# Mutating a minibinder against a Rhodoligotrophos low molecular weight protein-tyrosine-phosphatase

The starting design was a helical minibinder of 67 residues, modelled against a largely loop-built surface of the low molecular weight protein-tyrosine-phosphatase from Rhodoligotrophos.

Target sequence: MQHLLFVCLGNICRSPLAAAAFRVEAARRGMKGVHVDSAAVSSWHLREKPDGRALAAGLARGLDISDHRSRLIGPGDFERSDMILALDEEVHRSLVNMADHQCVNKIRLLMDFAESTTEREVPTPYFGDEADFELVLDLIEDGVRGLAGYLISLRA

Starting binder: NDNIDYEKLSRAEYKRALALFERVRKEAKAAGMKPLDYIDEQLKKVTDPQERHDYLTLRWMIRNKRH

Modelled complex:
């Protein structure tokens, strides 16, 4: 069983959508033995529902995050996860600072796996409009598609 | 800005700034303004220290995409 953890600052927009997007892609590709979760590096939104705009934009693409409740990353996450996917470079730096030395190599930028763009980050859409949520979803789906391909290649 | 240590903002400070953003988004839209422009206009008017602190925190979060 592979364990993937998607991490953003607040865990109410980007990382829940990334987790949902990967579950859909994994199902589409017939991938088995993958557990997917998401978490925050900050305590700003603990146990909150997803941002309503993220929920709506996700549903329009078949990504259902309605049951998600935000949570903080914990020590068990670093131990259990095979990969930890940071949505942006600031989150990546925070995770590296939190991790034991032996866990640092598990921490990757999601967009390192992107196939259609050279963007290195998925920016927060929180302060933006509908176009920002569409951009975020486009980036997430690109990174997730590439990540799934990478993981399949490792299994071959 | 104004002696705010943005690296050490409390959860309460973030929550107040986020609540303010929900109001700002609606009011800026009604005024035909971008949120940052609206915030800058409000900062010219606001006299309450706590309200000023919340606007400054929010402006920093938007400028730095901190969410």

On binder helix 1, Arg11 and Tyr14 lay against target Trp44, and Lys15 formed a salt bridge with target Glu48. Further along, Leu18 and Phe21 covered target Tyr126 and Phe127, Glu22 hydrogen bonded to that tyrosine, and Arg25 sat near the similarly charged target Arg53. Helix 3 brought Leu58, Met61 and Ile62 onto target Phe127. In the binder's tail, Arg66 met target Leu9 and Glu90, while His67 reached in among several target loop residues.

All structures and outcomes here were computed from predictions of the binding interface, and none was measured.

## K15A

K15A was disfavored by the calculation relative to the starting design, which remained the parent sequence. Binder Lys15 had paired with target Glu48, and alanine has neither the charge nor the reach to do that. The mutant could not be placed reliably on the target, so the missing salt bridge is an inferred cause.

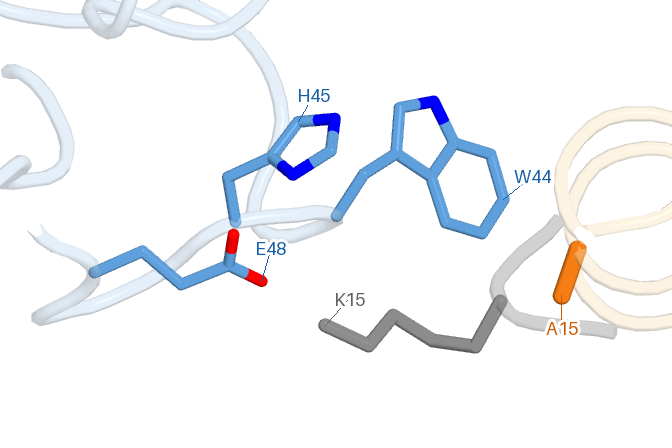
K15A beside target Trp44, His45 and Glu48, with the old side chain in gray, the new one in orange and target residues in blue. Here and below, any dashes link polar atoms that lie close in one sampled model; the discussion ignores those that don't recur across predictions.

## R11T+Y14I+K15E

The calculation disfavored R11T+Y14I+K15E as well. Binder Arg11 and Tyr14, both formerly against target Trp44, became shorter, beta-branched residues, and Lys15 became an acid that might repel target Glu48. No dependable model of the complex emerged, and the three effects could not be separated.

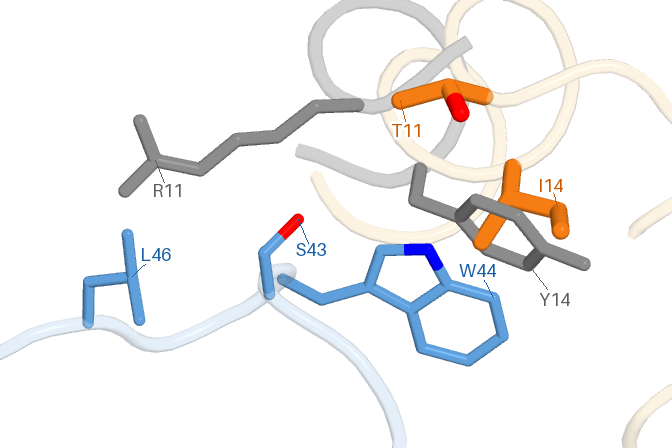
Y14I and R11T with target Ser43, Trp44 and Leu46.

## H67I

H67I, at the binder's C-terminus, was disfavored. The histidine had nestled against target Ile12, Thr124, Tyr126 and Phe127, with a hydrogen bond to target His45 and a backbone hydrogen bond to target Arg14. Isoleucine offers hydrophobic bulk but no flat ring or polar nitrogens. The mutant's placement was uncertain, but the result suggests that bulk alone did not satisfy this site.

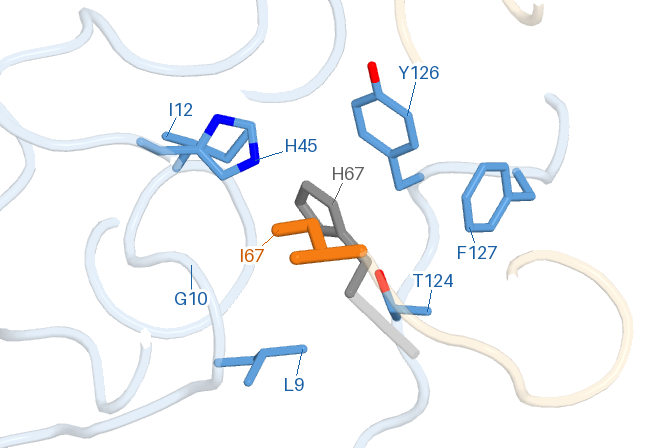
H67I among target residues including Ile12, His45, Thr124, Tyr126 and Phe127.

## K15R+I62L+R66K

K15R+I62L+R66K was strongly disfavored by the calculation. In the parent sequence, Lys15 paired with target Glu48, Ile62 touched target Phe127, and Arg66 lay on target Leu9 while bridging to target Glu90. Each mutation preserved charge or hydrophobicity, so shape or reach may have mattered. Without a trustworthy bound structure, the contacts could not identify a culprit.

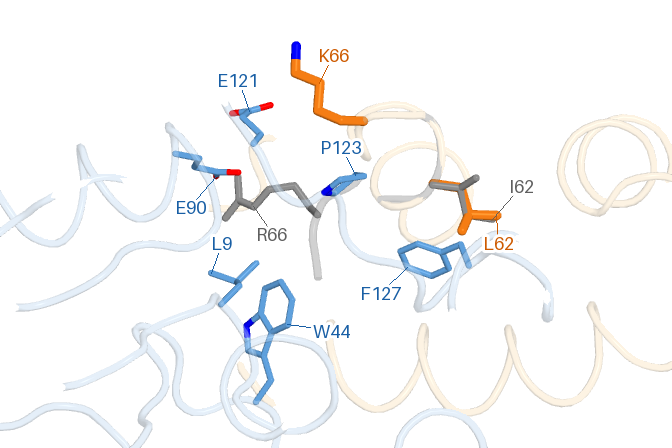
R66K and I62L, laid onto the earlier design's pose, near target Leu9, Glu90, Pro123 and Phe127.

## L18M+E22N+R66E

The calculation came down heavily against L18M+E22N+R66E. Reversing the charge at binder position 66 would turn an attraction to target Glu90 into a repulsion. The other mutations altered the leucine covering target Tyr126 and Phe127 and the glutamate bonded to that tyrosine. Any of these could have contributed, and the prediction gave no clear binding mode.

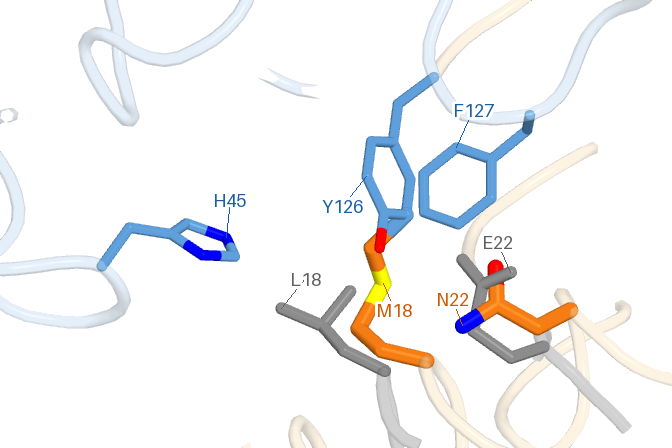
L18M and E22N next to target His45, Tyr126 and Phe127.

## K65T

K65T was disfavored by the calculation. Lys65, in the binder's tail, had only grazed target Pro123 and Thr124, and the threonine mutant had no reliable placement. Such light contacts do not explain the result.

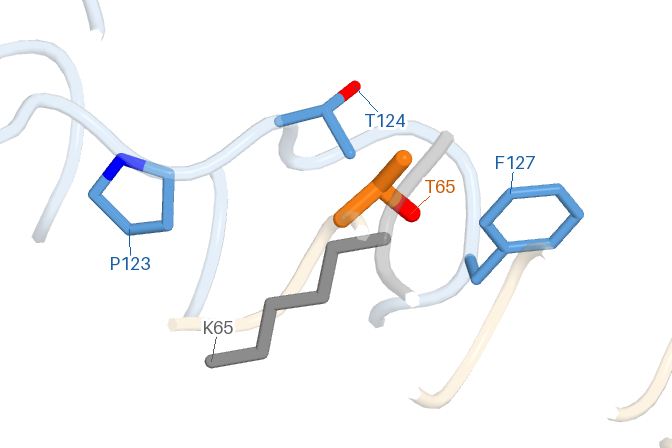
K65T with target Pro123, Thr124 and Phe127.

## D2E+N3D+H67I

D2E+N3D+H67I was disfavored by a wide margin. Binder Asp2 and Asn3 had no consistent contact with the target, whereas replacing His67 again removed a well-connected ring and left the complex uncertain. The penalty exceeded that of H67I alone, which hints at an added cost from the N-terminal pair, though no contact accounts for it.

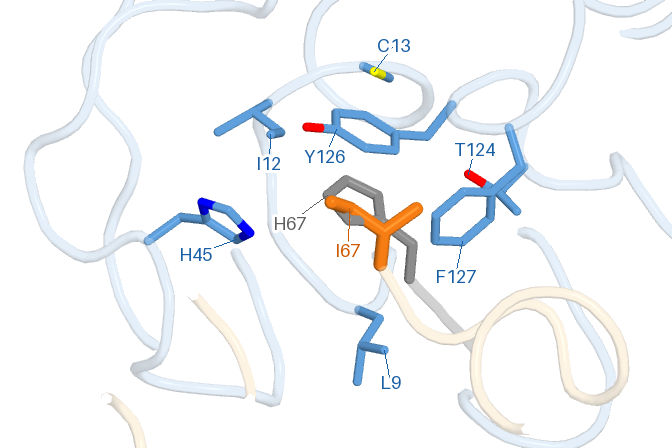
H67I surrounded by target Leu9, Ile12, Cys13, His45, Thr124, Tyr126 and Phe127.

## Y14A

Y14A was strongly favored by the calculation, and this mutant became the parent sequence. Binder Ala14 still touched target Trp44, as the tyrosine had. In addition, binder Leu9 now reached that tryptophan, and binder Arg11 settled against target Ser43.

A reasonable inference is that the tyrosine ring had crowded this patch, and a methyl group let its neighbors close in around the indole. The gain came despite the loss of the salt bridge between binder Arg66 and target Glu90.

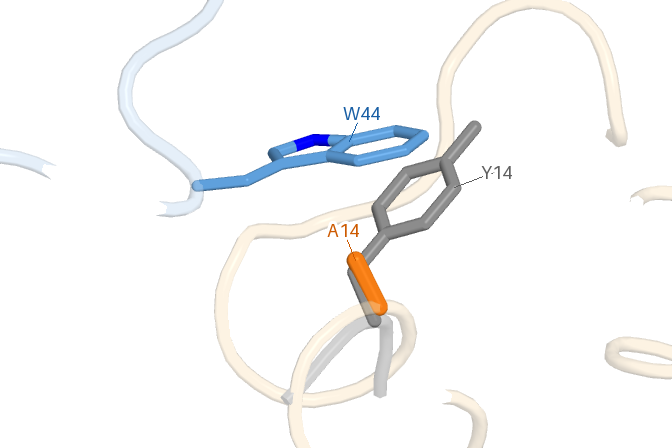
Y14A facing target Trp44.

## L9T

L9T, made on the Y14A parent sequence, was strongly disfavored. In its binder loop, Thr9 kept contact with target Trp44 and even added a backbone hydrogen bond to it, but binder Lys15 lost its hydrogen bond to the same residue's backbone. Leucine's larger nonpolar surface probably covered the indole better, and the new bond apparently did not compensate.

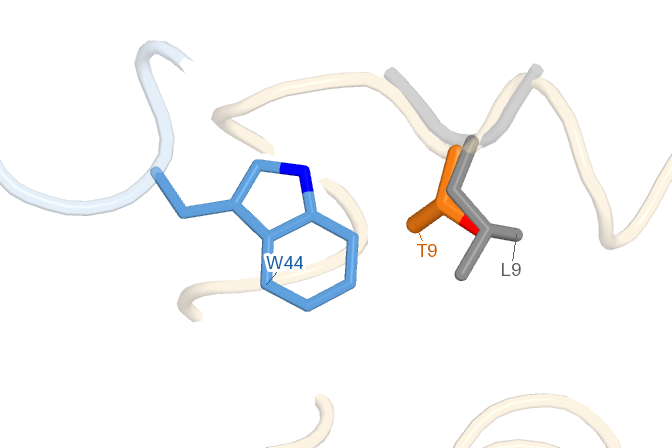
L9T alongside target Trp44.

## L18F+E22W+L58I

The calculation disfavored L18F+E22W+L58I. Binder Leu18 had covered target Tyr126 and Phe127, whereas Phe18 contacted target Trp44, His45 and Tyr126. Binder Glu22 only brushed target Tyr126 in this parent sequence, while Trp22 hydrogen bonded to it and leaned on target Arg53. Binder position 58 stayed on target Phe127.

Elsewhere, binder Lys15 lost its bond to the target Trp44 backbone, and binder Phe21 left target Tyr126. Binder Arg11 gained a hydrogen bond to the backbone of target Leu46 but approached the positive target Arg47. The larger rings may have shifted helix 1, making new contacts at the expense of better ones.

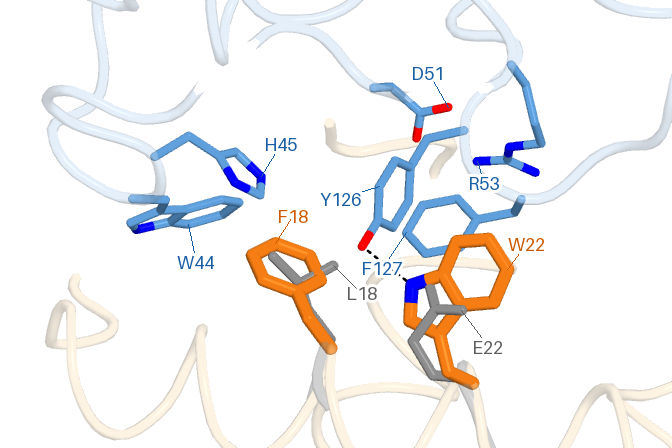
L18F and E22W with target Trp44, His45, Arg53, Tyr126 and Phe127.

## L9A+E22K+H67Q

L9A+E22K+H67Q was heavily disfavored by the calculation. It trimmed the binder leucine lying on target Trp44, reversed a charge near target Tyr126, and removed the terminal ring from a residue that hydrogen bonded to target His45 and Thr124. Weaker packing at two separate patches is a plausible reading, but there was no convincing model to check it against.

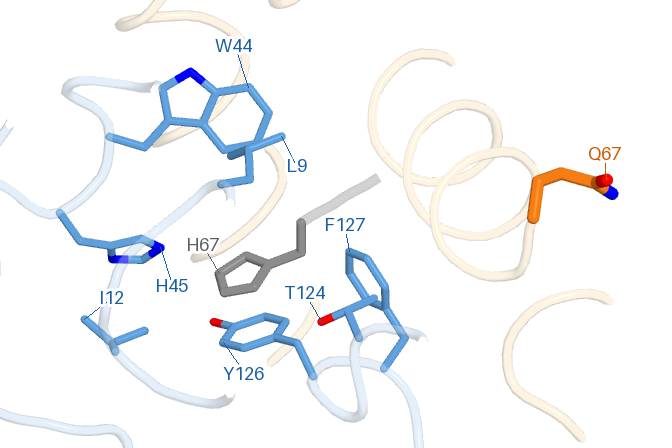
H67Q, superimposed on the earlier design's pose, with target Ile12, His45, Thr124, Tyr126 and Phe127.

## K15R+K26E+M61L

The calculation favored K15R+K26E+M61L, so all three mutations joined Y14A in the parent sequence. Binder Arg15 kept both of the lysine's interactions, the salt bridge to target Glu48 and the hydrogen bond to the target Trp44 backbone. On helix 3, Leu61 touched target Trp44 and Phe127 just as methionine had. Position 26, on helix 1, made no lasting target contact before or after.

Arginine's broad guanidinium group may serve two partners more easily, and leucine is less flexible than methionine, but the unchanged contacts do not reveal which mutation helped. K15R had also appeared in a strongly disfavored mutant, which shows how little a combined result says about one member.

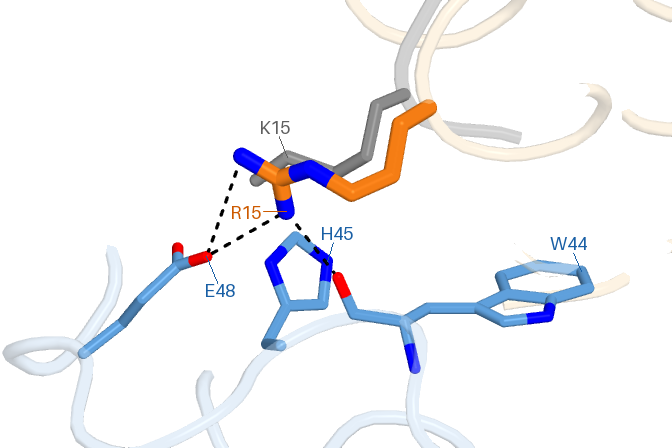
K15R near target Trp44, His45 and Glu48.

## E22D

E22D was essentially neutral in the calculation and was not carried forward. In the new parent sequence, Glu22 hydrogen bonded to target Tyr126. Aspartate, shorter by one methylene, hardly reached it. That bond therefore seems to have contributed little, at least while the negative charge was retained.

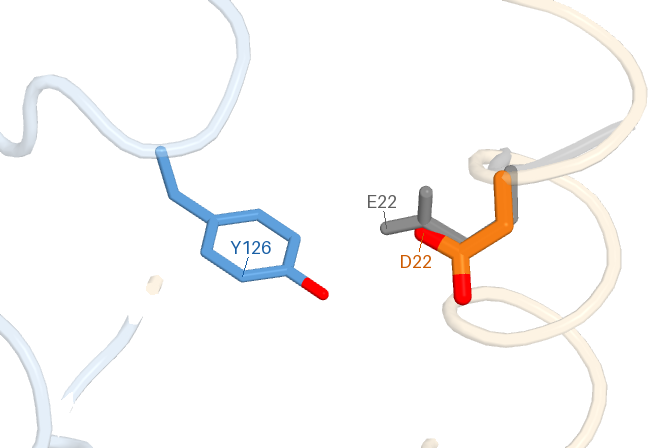
E22D beside target Tyr126.

## F21Y+L61M+H67Q

F21Y+L61M+H67Q was strongly disfavored. Binder Tyr21 stayed on target Tyr126 and Phe127 and added a hydrogen bond to the latter's backbone, while the restored Met61 kept the leucine's partners. Binder Gln67 retained the bonds to target Arg14 and His45 and contact with both aromatic rings, but lost target Ile12 and Thr124.

Binder Leu58 also came off target Phe127, and binder Glu7 no longer sat near the like-charged target Glu90. Glutamine seems to have copied some of histidine's hydrogen bonding without filling its space, although this mutant did not isolate that effect.

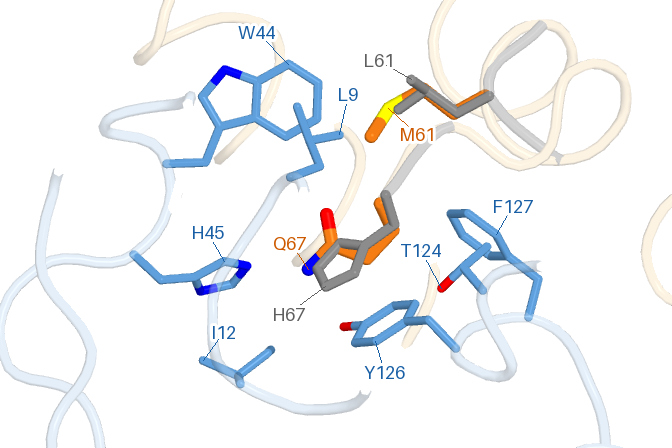
H67Q and L61M with target Ile12, Trp44, His45, Thr124, Tyr126 and Phe127.

## L9N+L18D+E22R

The calculation sharply disfavored L9N+L18D+E22R. Binder Leu9 had covered target Trp44, Leu18 had covered target Tyr126 and Phe127, and Glu22 had bonded to the tyrosine. Burying an amide or a carboxylate against aromatic rings costs hydration with little in return, so losing the leucines probably hurt. The charge reversal may have added to this, but the bound arrangement was unresolved.

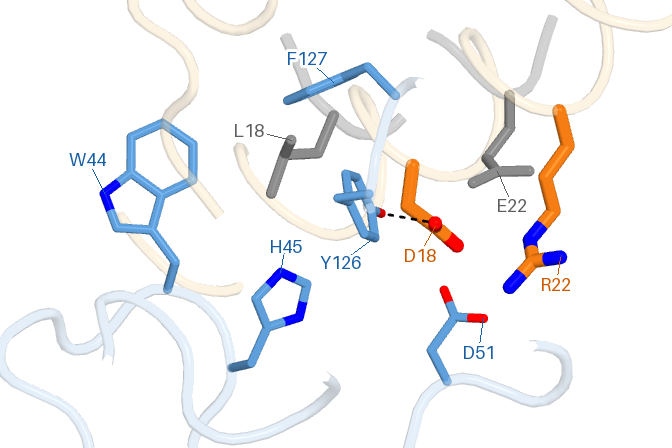
L18D and E22R near target Trp44, His45, Asp51, Tyr126 and Phe127.

## E7R+R25Y+K65R

E7R+R25Y+K65R was disfavored by a large margin. It removed two like-charge pairings, binder Glu7 with target Glu90 and binder Arg25 with target Arg53. However, Arg7 found no regular partner, Tyr25 merely skimmed target Gly128, and Arg65 touched target Pro123 and Thr124 as lightly as lysine had.

Binder Arg15 gained a hydrogen bond to target His45, while binder Glu22 lost its bond to target Tyr126 and binder His67 lost its backbone bond to target Thr124. A disturbed tail is one possibility, but these changes do not readily explain so large a penalty.

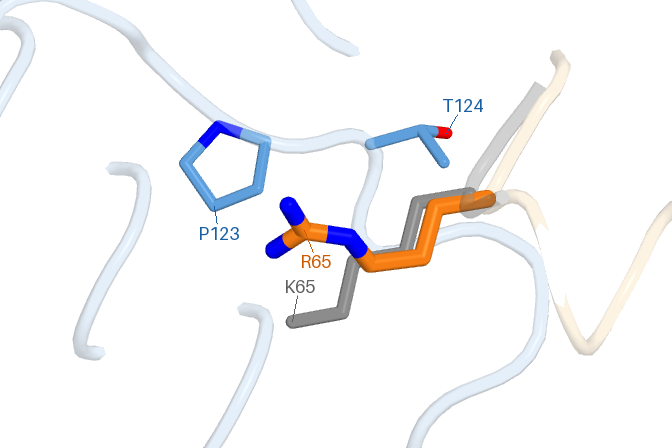
K65R next to target Pro123 and Thr124.

## L18M+E22V+R66N

L18M+E22V+R66N was strongly disfavored by the calculation. In this parent sequence, Arg66 rested on target Leu9 and again formed its salt bridge with target Glu90, a combination that short, neutral asparagine could not reproduce. On helix 1, methionine replaced the leucine over target Tyr126 and Phe127, and valine, a poorer helix former, replaced the glutamate bonded to the tyrosine. The predicted complex was too uncertain to distinguish these effects.

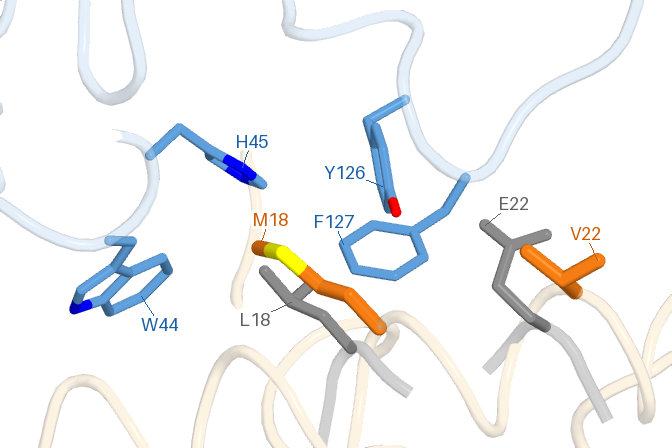
L18M and E22V with target Trp44, His45, Tyr126 and Phe127.

## Y14A+K15R+K26E+M61L and what the target wants

The best design overall carried Y14A+K15R+K26E+M61L. The calculation strongly favored it over the starting design, and its interface was predicted with confidence.

Final binder: NDNIDYEKLSRAEARRALALFERVREEAKAAGMKPLDYIDEQLKKVTDPQERHDYLTLRWLIRNKRH

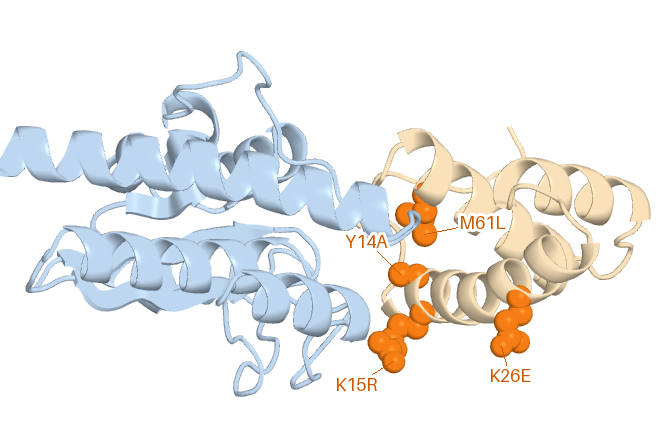
The whole final complex, with the target in pale blue, the binder in pale orange and side chains that differ from the start as orange spheres.

The predictions favored close hydrophobic cover for two aromatic patches. Around target Trp44, that meant a small residue at binder position 14 and a leucine at position 9, each supported by a single mutation. Target Tyr126 and Phe127 were covered by binder Leu18 and Phe21, with Leu58, Leu61 and Ile62 also on the phenylalanine, although these positions were only varied in combinations.

Among polar contacts, the predictions favored a long, positive side chain at binder position 15, facing target Glu48, and a histidine at position 67 that could both pack and hydrogen bond. Every mutant replacing binder Arg66 fared much worse, but each carried other mutations, and its salt bridge was absent from the favored Y14A mutant. Lysine was preferred to threonine at binder position 65, while position 22 accepted either acid.

The changes to avoid, as far as these predictions go, were a bulky ring at binder position 14, smaller or polar replacements for Leu9, loss of the positive charge at 15, and removal of the His67 ring. Extra hydrogen bonds and fewer like-charge pairings did not by themselves signal better predicted binding, since several disfavored mutants had them.